Refitting a nanobody to an acetyltransferase surface, one variant at a time

The surface covered by this binder is a mixed patch, mostly loops with the end of a helix and the edge of a strand. Small nonpolar residues, with a proline among them, lie at its center, and charged residues of both signs surround them. The target is a maltose/galactoside acetyltransferase domain-containing protein from Actinomycetes, and the binder is a nanobody, a single antibody domain that makes contact mainly through three loops, CDR1 to CDR3. The structures and the binding outcomes below are all computed estimates; nothing here has been measured.

Target sequence: MCDDPSVGEQADRLARGEWYLDDDELRERRLECWRRLDSFNGAAADDDAVRSRALASLFGEVGDGALVVPRFQCSYGHNIRLGASAFVNANGFFMDDALITIGADVRIGPGAQLMTALHPVDDHRRRREGWERAAPIVIGENTWLGASVTVGAGVSIGHNAVIGAGSVVLHDIPDHVVAAGSPARVIRRTPAEVEGLQREH

Starting nanobody: QVQLVESGGGLVQPGGSLRLSCVASGFTLSKSQVNWFRQAPGKEREFVAGVLLIVDITYYADSVKGRFTVSRDDAKNTVYLQMNSLKPEDTGVYYCKRVNYKKFEDLWGQGTQVTVSS

Computed backbone of the complex, before any changes:
């Protein structure tokens, strides 16, 4: 008996970072994510236990003390790893078609968009045909994203960085810098260690 | 000048082992996603194993799970494929590929021949 060669293949290609075509299996996985999002976003305002359980069911990993302020949106949920004591303010939109890894003590301002999904840029025919892929996003520990920051696919932001509100981050950002703009650019360094007074401005 | 170079192929008897290397030049691998493929004569390339290096997550085709292992050496800018318990059906040209998220075409190595026969 021959197996159906198309069963599960697109989800496998997505997971490998390969080009894929959306299919019913992936659509069903996103619908399940929406059901889990309904539970998270629908928890009573003062019911931290229900909200916390819903988040643990939605995300692939939730570190101790991490907090996400509703409302929240994502594509799959299970590709999001949120580090200890990280904080995501309201109206986060994490398209986790690929892995999104948020380090410990990261602070993300409201309205942040982390976009892992990609379509062909130069191959207009394949874009019309619906080919997609996804590239991971990594945010290092203790980094602060200001309100309404957008992060593009495949970007790594280092630890102890600050991204100014409204920025569009299309390229990697090093550790220990302040970056801002659309596209975001490094505008200065921050100290490697924090002392009682800032000495490097 | 950006390239990947595979090495370590050869002729081996069934049940034997080989370790393939994929060495990058002109860029740093440690944040890349690297997939191994193989191609038997007259067949299409097939996925074998891979790694998302920035978070050190490995994944394998069902046909090689438990027999093949992906590892890395960041100091040498290298990804390895350790192939154990080799079978004749593992014969083919093995390629490593760095996923290029910005373009449709990824970066491929030139391949290394693995032959498993008595």
């Amino acid at each position: 008996m021959c197996d159906d060669p198309s069963v599960g293949e697109q989800a496998d290609r997505l997971a490998r970072g390969e080009w894929y075509l959306d299919d019913d299996e992936l659509r069903e996985r996103r619908l399940e994510c929406w059901r889990r999002l309904d539970s998270f976003n629908g928890a009573a305002a003062d019911d931290d236990a229900v909200r916390s359980r819903a988040l643990a069911s939605l995300f692939g990993e939730v570190g101790d003390g991490a907090l996400v302020v509703p409302r929240f949106q994502c594509s799959y949920g299970h590709n999001i790893r949120l580090g200890a004591s990280a904080f995501v303010n309201a109206n986060g939109f994490f398209m986790d078609d690929a892995l999104i890894t948020i380090g410990a003590d990261v602070r993300i301002g409201p309205g942040a968009q982390l976009m892992t999904a990609l379509h062909p840029v130069d191959d207009h025919r394949r874009r019309r045909e619906g080919w997609e892929r996804a590239a991971p996003i990594v945010i290092g520990e203790n980094t602060w994203l200001g309100a309404s920051v957008t992060v593009g696919a495949g970007v790594s932001i280092g630890h102890n960085a600050v991204i100014g509100a409204g920025s569009v981050v299309l390229h990697d950002i090093p550790d220990h810098v302040v970056a801002a703009g659309s596209p975001a650019r490094v505008i200065r360094r921050t100290p490697a260690e924090v002392e009682g007074l800032q000495r490097e401005h | 000048q950006v390239q990947l170079v595979e090495s370590g192929g050869g002729l081996v008897q069934p049940g034997g082992s080989l370790r393939l290397s994929c060495v990058a030049s002109g860029f740093t691998l440690s944040k890349s996603q690297v997939n191994w493929f193989r191609q038997a004569p007259g067949k299409e390339r097939e996925f074998v194993a891979g790694v998302l290096l920035i978070v050190d997550i490995t994944y394998y085709a069902d046909s090689v799970k438990g027999r093949f292992t992906v590892s890395r050496d960041d100091a040498k800018n290298t990804v390895y494929l350790q192939m154990n318990s080799l079978k004749p059906e593992d014969t083919g040209v093995y390629y490593c590929k760095r996923v290029n998220y910005k373009k449709f075409e990824d970066l491929w190595g030139q391949g290394t021949q693995v032959t498993v026969s008595s």

Numbering is sequential along each chain as shown, not an antibody scheme. On the target, the nonpolar center includes Leu99, Leu118, Ala135, Pro136 and Val138, and the charged surroundings include Arg16, Glu18, Arg126, Arg133 and Asp172. In the starting model, binder Leu52 and Ile54 rest on Pro136 and Val138, Phe104 lies against Trp19 and Arg126, and Lys97 and Asp106 form salt bridges with Glu18 and Arg133. Each variant below is compared with the running best, the best design up to that point.

The first variant carried p.Lys31Gly in CDR1 and p.Leu52Val in CDR2, and it is predicted to bind far more weakly than the start. Lys31 had only slight contact with the target's Ser156 and Asp172, while Leu52 lay against Pro136. With both changed, the model no longer placed the binder with confidence. Less nonpolar bulk at 52 may have contributed, but the two substitutions cannot be separated.

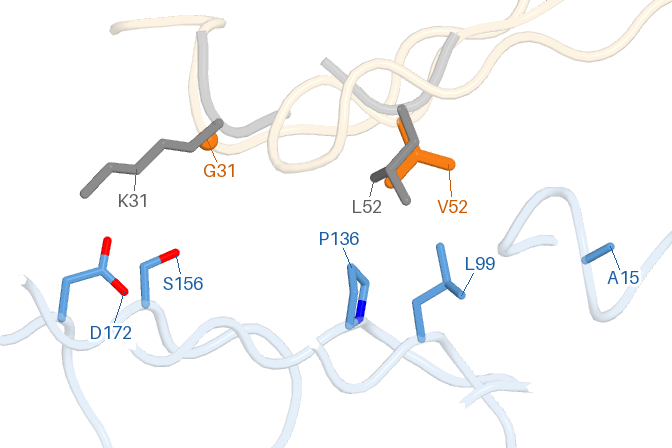
Close-up of p.Lys31Gly and p.Leu52Val with target residues Ala15, Leu99, Pro136, Ser156 and Asp172; the old side chains are gray, the new ones orange and the target blue. In every panel, a dashed line is a polar contact in that particular model; the text counts only contacts that most of the models share.

The next variant combined p.Gln33Phe (CDR1), p.Ile57Tyr (CDR2) and p.Phe104Glu (CDR3). It comes out ahead in the prediction and became the running best. Gln33 had hydrogen-bonded to the backbone of the target's Arg16; Phe33 instead packed on Arg16, Gly17 and Pro136. Tyr57 found no steady partner. Glu104 gave up Phe104's contacts with Trp19 and Arg126, but its side chain hydrogen-bonded to the backbone of Val121 and Asp122, despite the like charge of Asp122. A polar side chain probably suits that loop, though the gain belongs to the set.

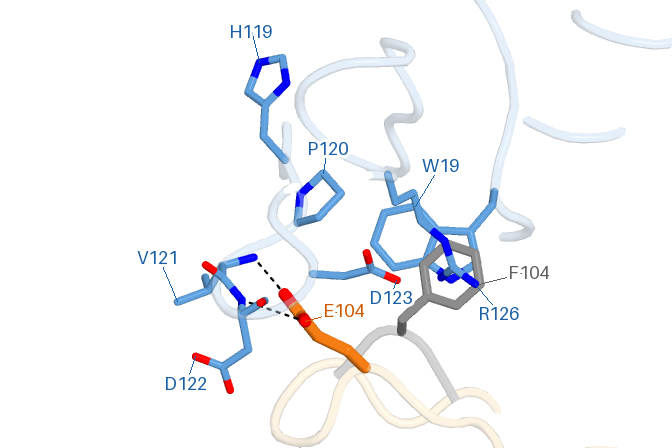
Close-up of p.Phe104Glu with target residues Trp19, His119, Pro120, Val121, Asp122, Asp123 and Arg126.

Then came p.Ile54Pro and p.Tyr57Ser in CDR2 with p.Asn100Asp in CDR3, a variant that scores below the running best in the prediction. Ile54 had packed on the target's Pro136 and Val138, and Pro54 held neither. Ser57 only grazed Arg81 and Leu99, and Asp100 lost a slight contact with Arg133. Phe33, Tyr59 and Tyr101 each picked up a little packing elsewhere. The lost nonpolar contact at 54 is a likely cause, but not an isolated one.

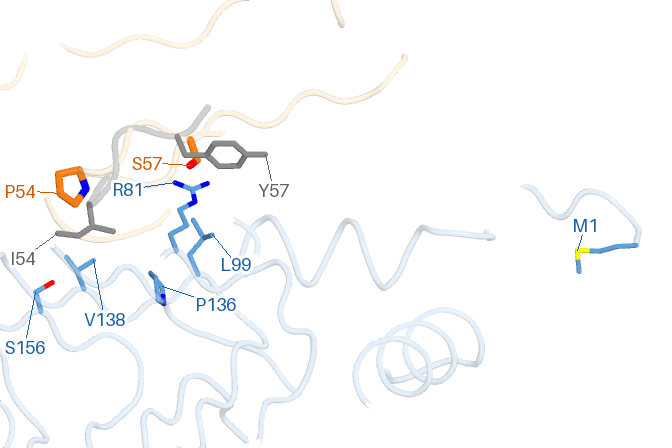
Close-up of p.Ile54Pro and p.Tyr57Ser with target residues Met1, Arg81, Leu99, Pro136, Val138 and Ser156.

With p.Phe33Lys, p.Ile54Pro and p.Tyr57Leu together, the complex is predicted to be strongly destabilized, and no reliable placement emerged. Phe33 had been packing on Arg16, Gly17 and Pro136 of the target. Lysine there would bring a positive charge near Arg16, which may have hurt, but Pro54 was present too and the blame cannot be divided.

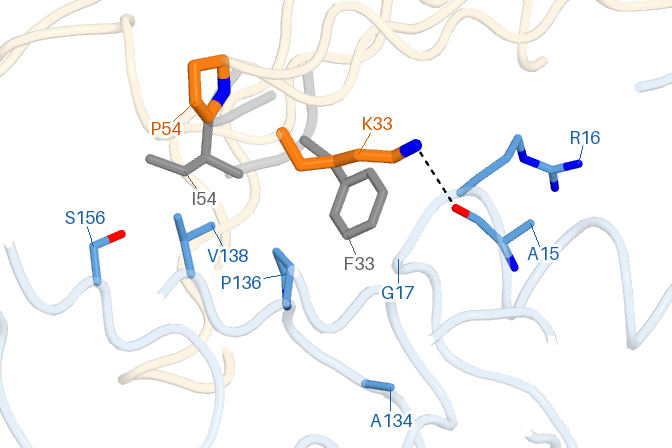
Close-up of p.Phe33Lys and p.Ile54Pro with target residues Ala15, Arg16, Gly17, Ala134, Pro136, Val138 and Ser156.

A single substitution followed, p.Leu52Phe in CDR2. This variant is expected to be a much weaker binder. Yet Phe52 still packed on the target's Pro136, just as Leu52 had, so the contacts do not explain the drop. The larger ring may simply fit poorly in the space available.

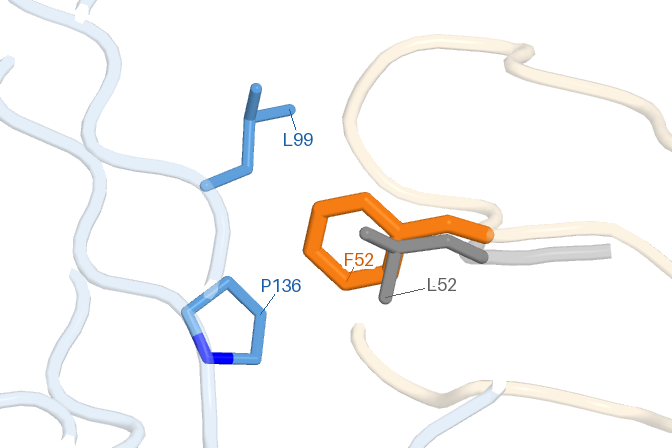
Close-up of p.Leu52Phe with target residues Leu99 and Pro136.

In CDR3, p.Tyr101Gly left predicted binding about level with the running best, which stayed in place. Tyr101 had packed on the target's Leu118 and Ala135; glycine, with no side chain to speak of, kept only a trace of either contact. In this design, then, the tyrosine side chain seems to have been contributing little.

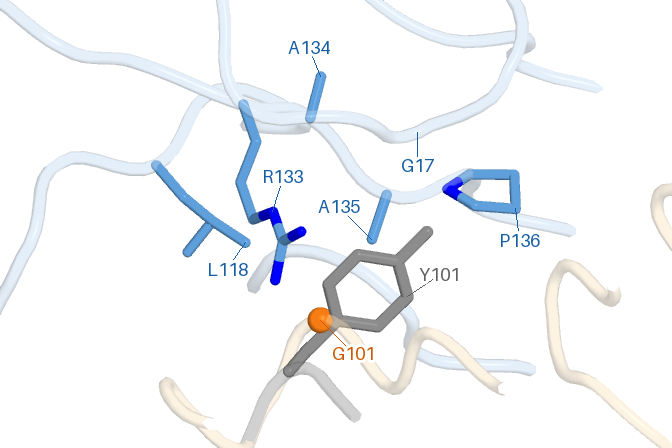
Close-up of p.Tyr101Gly with target residues Gly17, Leu118, Arg133, Ala134, Ala135 and Pro136.

The substitution p.Asp106Tyr, near the end of CDR3, is predicted to bind more tightly, and it was carried forward. Asp106 had formed a salt bridge with the target's Arg133 while sitting close to the like-charged Glu18. Tyr106 gave up that salt bridge, packed on Trp19 and hydrogen-bonded through its side chain to the Trp19 backbone. Aromatic contact with Trp19 plausibly outweighed the lost charge pair.

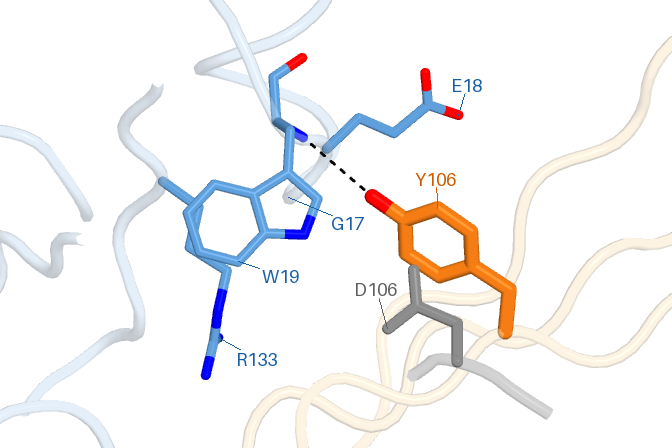
Close-up of p.Asp106Tyr with target residues Gly17, Glu18, Trp19 and Arg133.

The variant with p.Ile54Trp in CDR2 and p.Val99Ile in CDR3 scores above its predecessor in the prediction and replaced it as the running best. Ile54 had touched only Val138 of the target. Trp54 spread over Ala135, Pro136, Val138 and Gly154, and its side chain hydrogen-bonded to the Gly154 backbone. Ile99 packed on Gly17 and Glu18, which Val99 had barely reached. Lys102 lost a salt bridge with Asp172. Broader nonpolar cover from tryptophan is the likeliest reason, though the two changes arrived together.

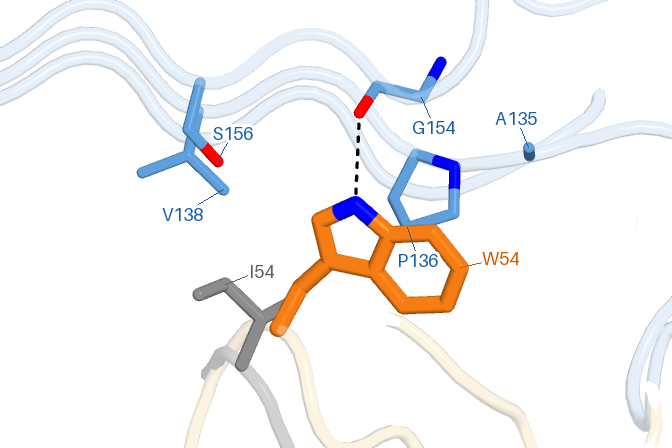
Close-up of p.Ile54Trp with target residues Ala135, Pro136, Val138, Gly154 and Ser156.

Next, p.Trp54Ile was paired with p.Tyr101Phe, and the pair falls behind in the prediction. Ile54 again reached only the target's Val138. Phe101 kept its backbone hydrogen bond to Arg133 and still packed widely, on Leu118 and the stretch from Arg133 to Pro136. The shrunken contact at 54 is the more visible loss, but the test does not isolate it.

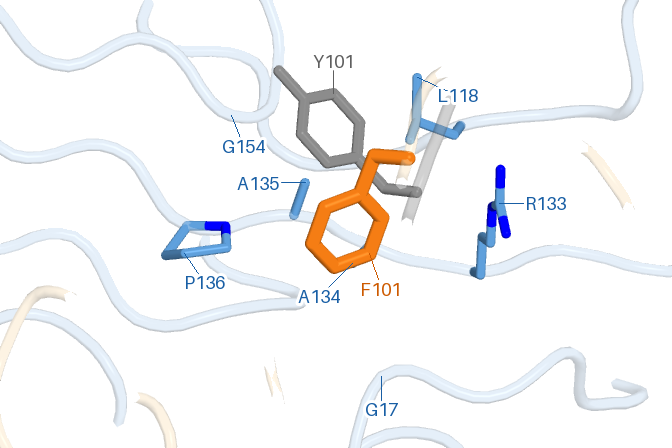
Close-up of p.Trp54Ile's partner substitution, p.Tyr101Phe, with target residues Gly17, Leu118, Arg133, Ala134, Ala135, Pro136 and Gly154.

Three substitutions, p.Phe33His and p.Asn35Ser in CDR1 and p.Leu52Ile in CDR2, gave a variant expected to be a weaker binder. His33 exchanged Phe33's packing for a side-chain hydrogen bond to the backbone of the target's Arg16. Ser35 lost both the hydrogen bond and the packing that Asn35 had made with Arg16, perhaps because serine is shorter. Ile52 still packed on Pro136. Which change cost most is unresolved.

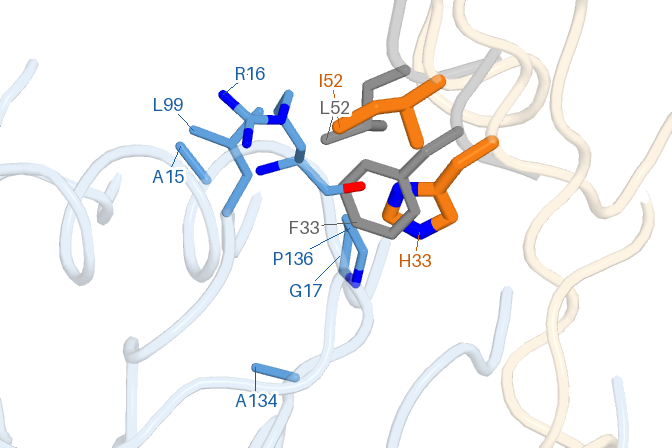
Close-up of p.Phe33His and p.Leu52Ile with target residues Ala15, Arg16, Gly17, Leu99, Ala134 and Pro136.

Another triple joined p.Tyr59Phe (CDR2) with p.Tyr101Phe and p.Glu104Tyr (CDR3). Its predicted binding is far weaker, with no dependable placement on the target. Tyr59 had packed on Arg16, Tyr101 on Leu118, Ala135 and their neighbors, and Glu104 had formed a salt bridge with Arg126. Removing that negative charge may have mattered most, but all three changed at once.

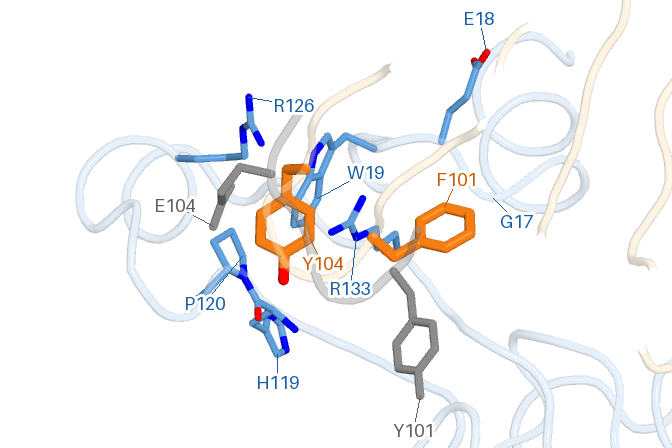
Close-up of p.Glu104Tyr and p.Tyr101Phe, laid onto the earlier design's pose, with target residues Gly17, Glu18, Trp19, His119, Pro120, Arg126 and Arg133.

On its own, p.Phe33Asp in CDR1 is predicted to destabilize the complex severely, and the binder again had no settled position. Phe33 had packed on the target's Arg16, Gly17 and Pro136. Aspartate is small and charged, so it probably could not replace that nonpolar cover, even with the positive Arg16 close by.

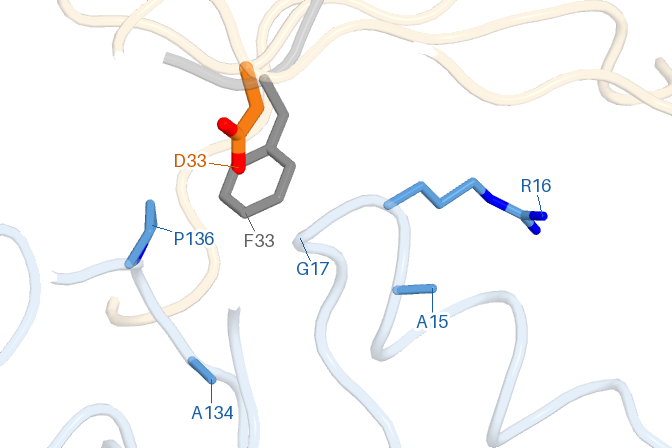
Close-up of p.Phe33Asp, laid onto the earlier design's pose, with target residues Ala15, Arg16, Gly17, Ala134 and Pro136.

The variant with p.Lys31Arg, p.Phe33Tyr and p.Tyr106Pro ranks level with the running best in the prediction, so nothing was carried forward. Arg31 kept the salt bridge with the target's Asp172 and bonded to Ser156 in place of the Gly154 backbone. Tyr33 kept all of Phe33's packing and added a side-chain hydrogen bond to the Ala134 backbone. Pro106 lost Tyr106's contacts with Glu18 and Trp19. Gains in CDR1 may have offset that loss.

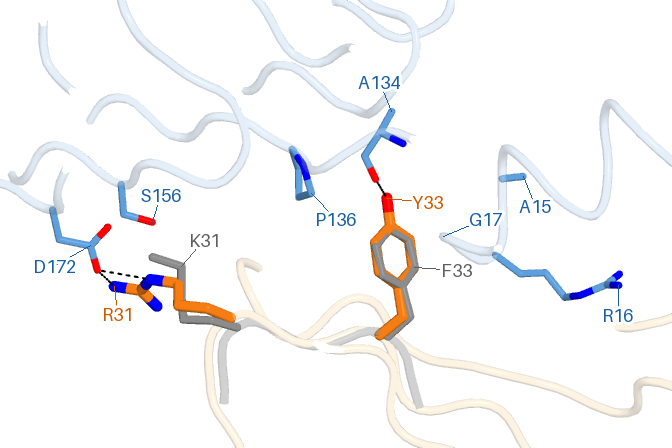
Close-up of p.Phe33Tyr and p.Lys31Arg with target residues Ala15, Arg16, Gly17, Ala134, Pro136, Ser156 and Asp172.

Changed alone, p.Glu104Phe in CDR3 comes out far behind in the prediction. Phe104 packed on the target's Trp19 and Arg133, but the salt bridge between Glu104 and Arg126 was gone, as were backbone hydrogen bonds from Tyr101 and Lys103 to Arg133. The loss of negative charge beside Arg126 is a reasonable explanation.

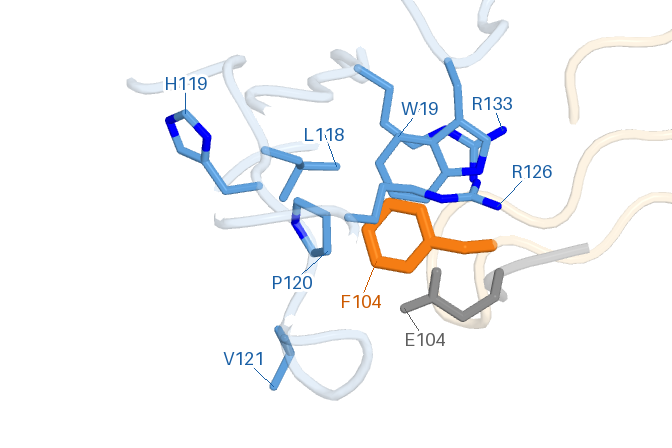
Close-up of p.Glu104Phe with target residues Trp19, Leu118, His119, Pro120, Val121, Arg126 and Arg133.

With p.Tyr106Leu, also in CDR3, the variant is predicted to bind more weakly. Tyr106 had packed on the target's Glu18 and Trp19 and hydrogen-bonded to the Trp19 backbone, whereas Leu106 held no steady contact. Glu104 also lost its salt bridge with Arg126. Leucine has neither an aromatic ring nor a hydroxyl, which probably accounts for the direct loss.

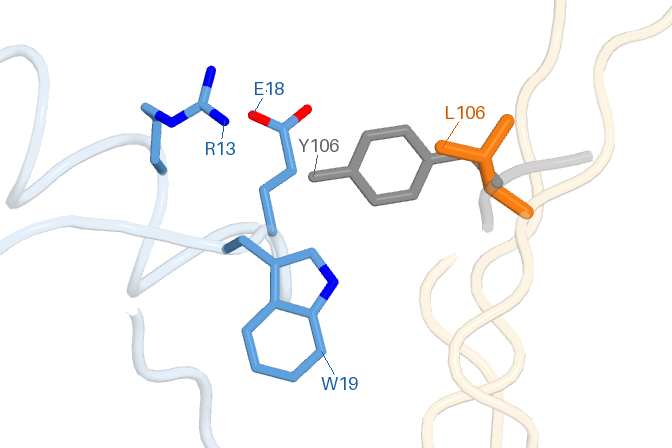
Close-up of p.Tyr106Leu with target residues Arg13, Glu18 and Trp19.

The pair p.Lys31Tyr (CDR1) and p.Tyr57Trp (CDR2) is expected to be a much weaker binder, and the model found no convincing placement. Lys31 had formed a salt bridge with the target's Asp172, and Tyr57 had packed on Arg81 and Leu99. Losing the positive charge at 31 could be to blame, but the larger ring at 57 could be as well.

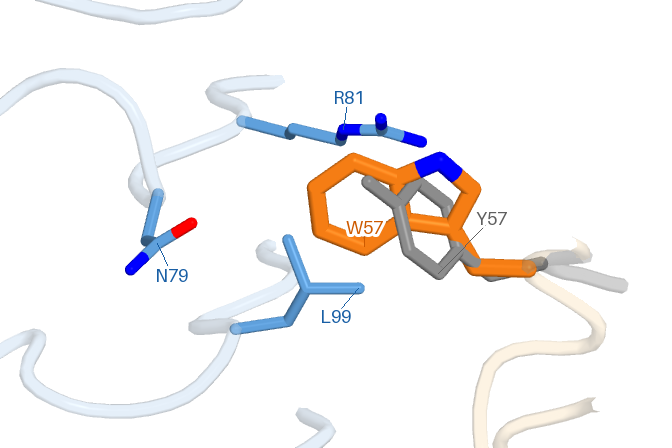
Close-up of p.Tyr57Trp, laid onto the earlier design's pose, with target residues Asn79, Arg81 and Leu99.

The set p.Leu52Ile, p.Tyr59Gln (both CDR2) and p.Tyr106Asp (CDR3) is predicted to stabilize the complex, and it became the running best. Ile52 kept its packing on the target's Pro136. Gln59 bonded through its side chain to Arg16 and the Asp12 backbone, where Tyr59 had only packed on Arg16. Asp106 restored the salt bridge with Arg133, again close to Glu18. Gln59's added polar contacts may have helped, but the credit is shared.

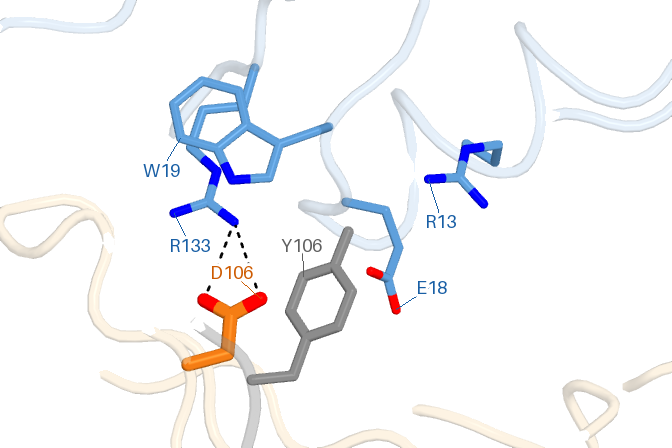
Close-up of p.Tyr106Asp with target residues Arg13, Glu18, Trp19 and Arg133.

That last variant is the overall best, and its predicted binding is far stronger than the start's. It differs from the start at seven positions: Phe33, Ile52, Trp54, Tyr57, Gln59, Ile99 and Glu104.

Best design: QVQLVESGGGLVQPGGSLRLSCVASGFTLSKSFVNWFRQAPGKEREFVAGVILWVDYTQYADSVKGRFTVSRDDAKNTVYLQMNSLKPEDTGVYYCKRINYKKEEDLWGQGTQVTVSS

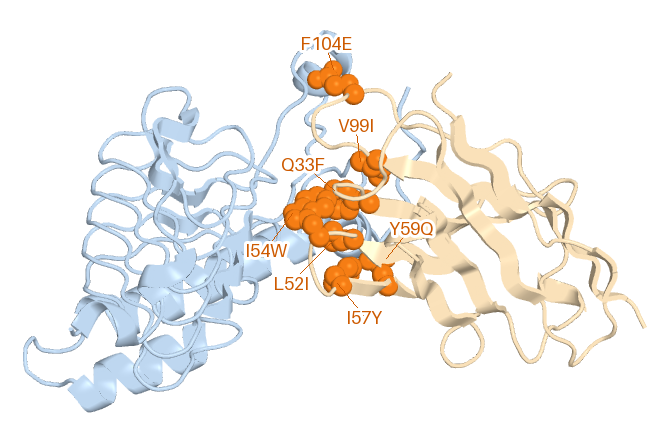
The whole final complex, with the target in pale blue, the binder in pale orange and the side chains that differ from the start as orange spheres.

What does this target want from a binder? The predictions favor a flat aromatic at 33, against Arg16, Gly17 and Pro136. Phenylalanine served well and tyrosine was tolerated in a mixed variant, while aspartate alone was very costly and lysine appeared in a variant that failed badly. At 104 they favor glutamate, which can engage Arg126 and the loop from Val121 to Asp123; phenylalanine alone was much worse, and tyrosine did no better in company.

At 52, a mid-sized aliphatic such as leucine or isoleucine is favored over phenylalanine. At 54, broad nonpolar cover looks best, with tryptophan in the winning set and proline in two losing ones, though never tested alone. A positive charge at 31, facing Asp172, and asparagine at 35, beside Arg16 and Glu18, also look worth keeping, on evidence from combined changes only.

Position 106 depends on its surroundings: tyrosine beat aspartate in one design, aspartate returned within a better set, and leucine lost to tyrosine. Position 101 tolerated even glycine once. The main things to avoid are charge in place of the aromatic at 33, an aromatic in place of the acid at 104, and excess bulk at 52.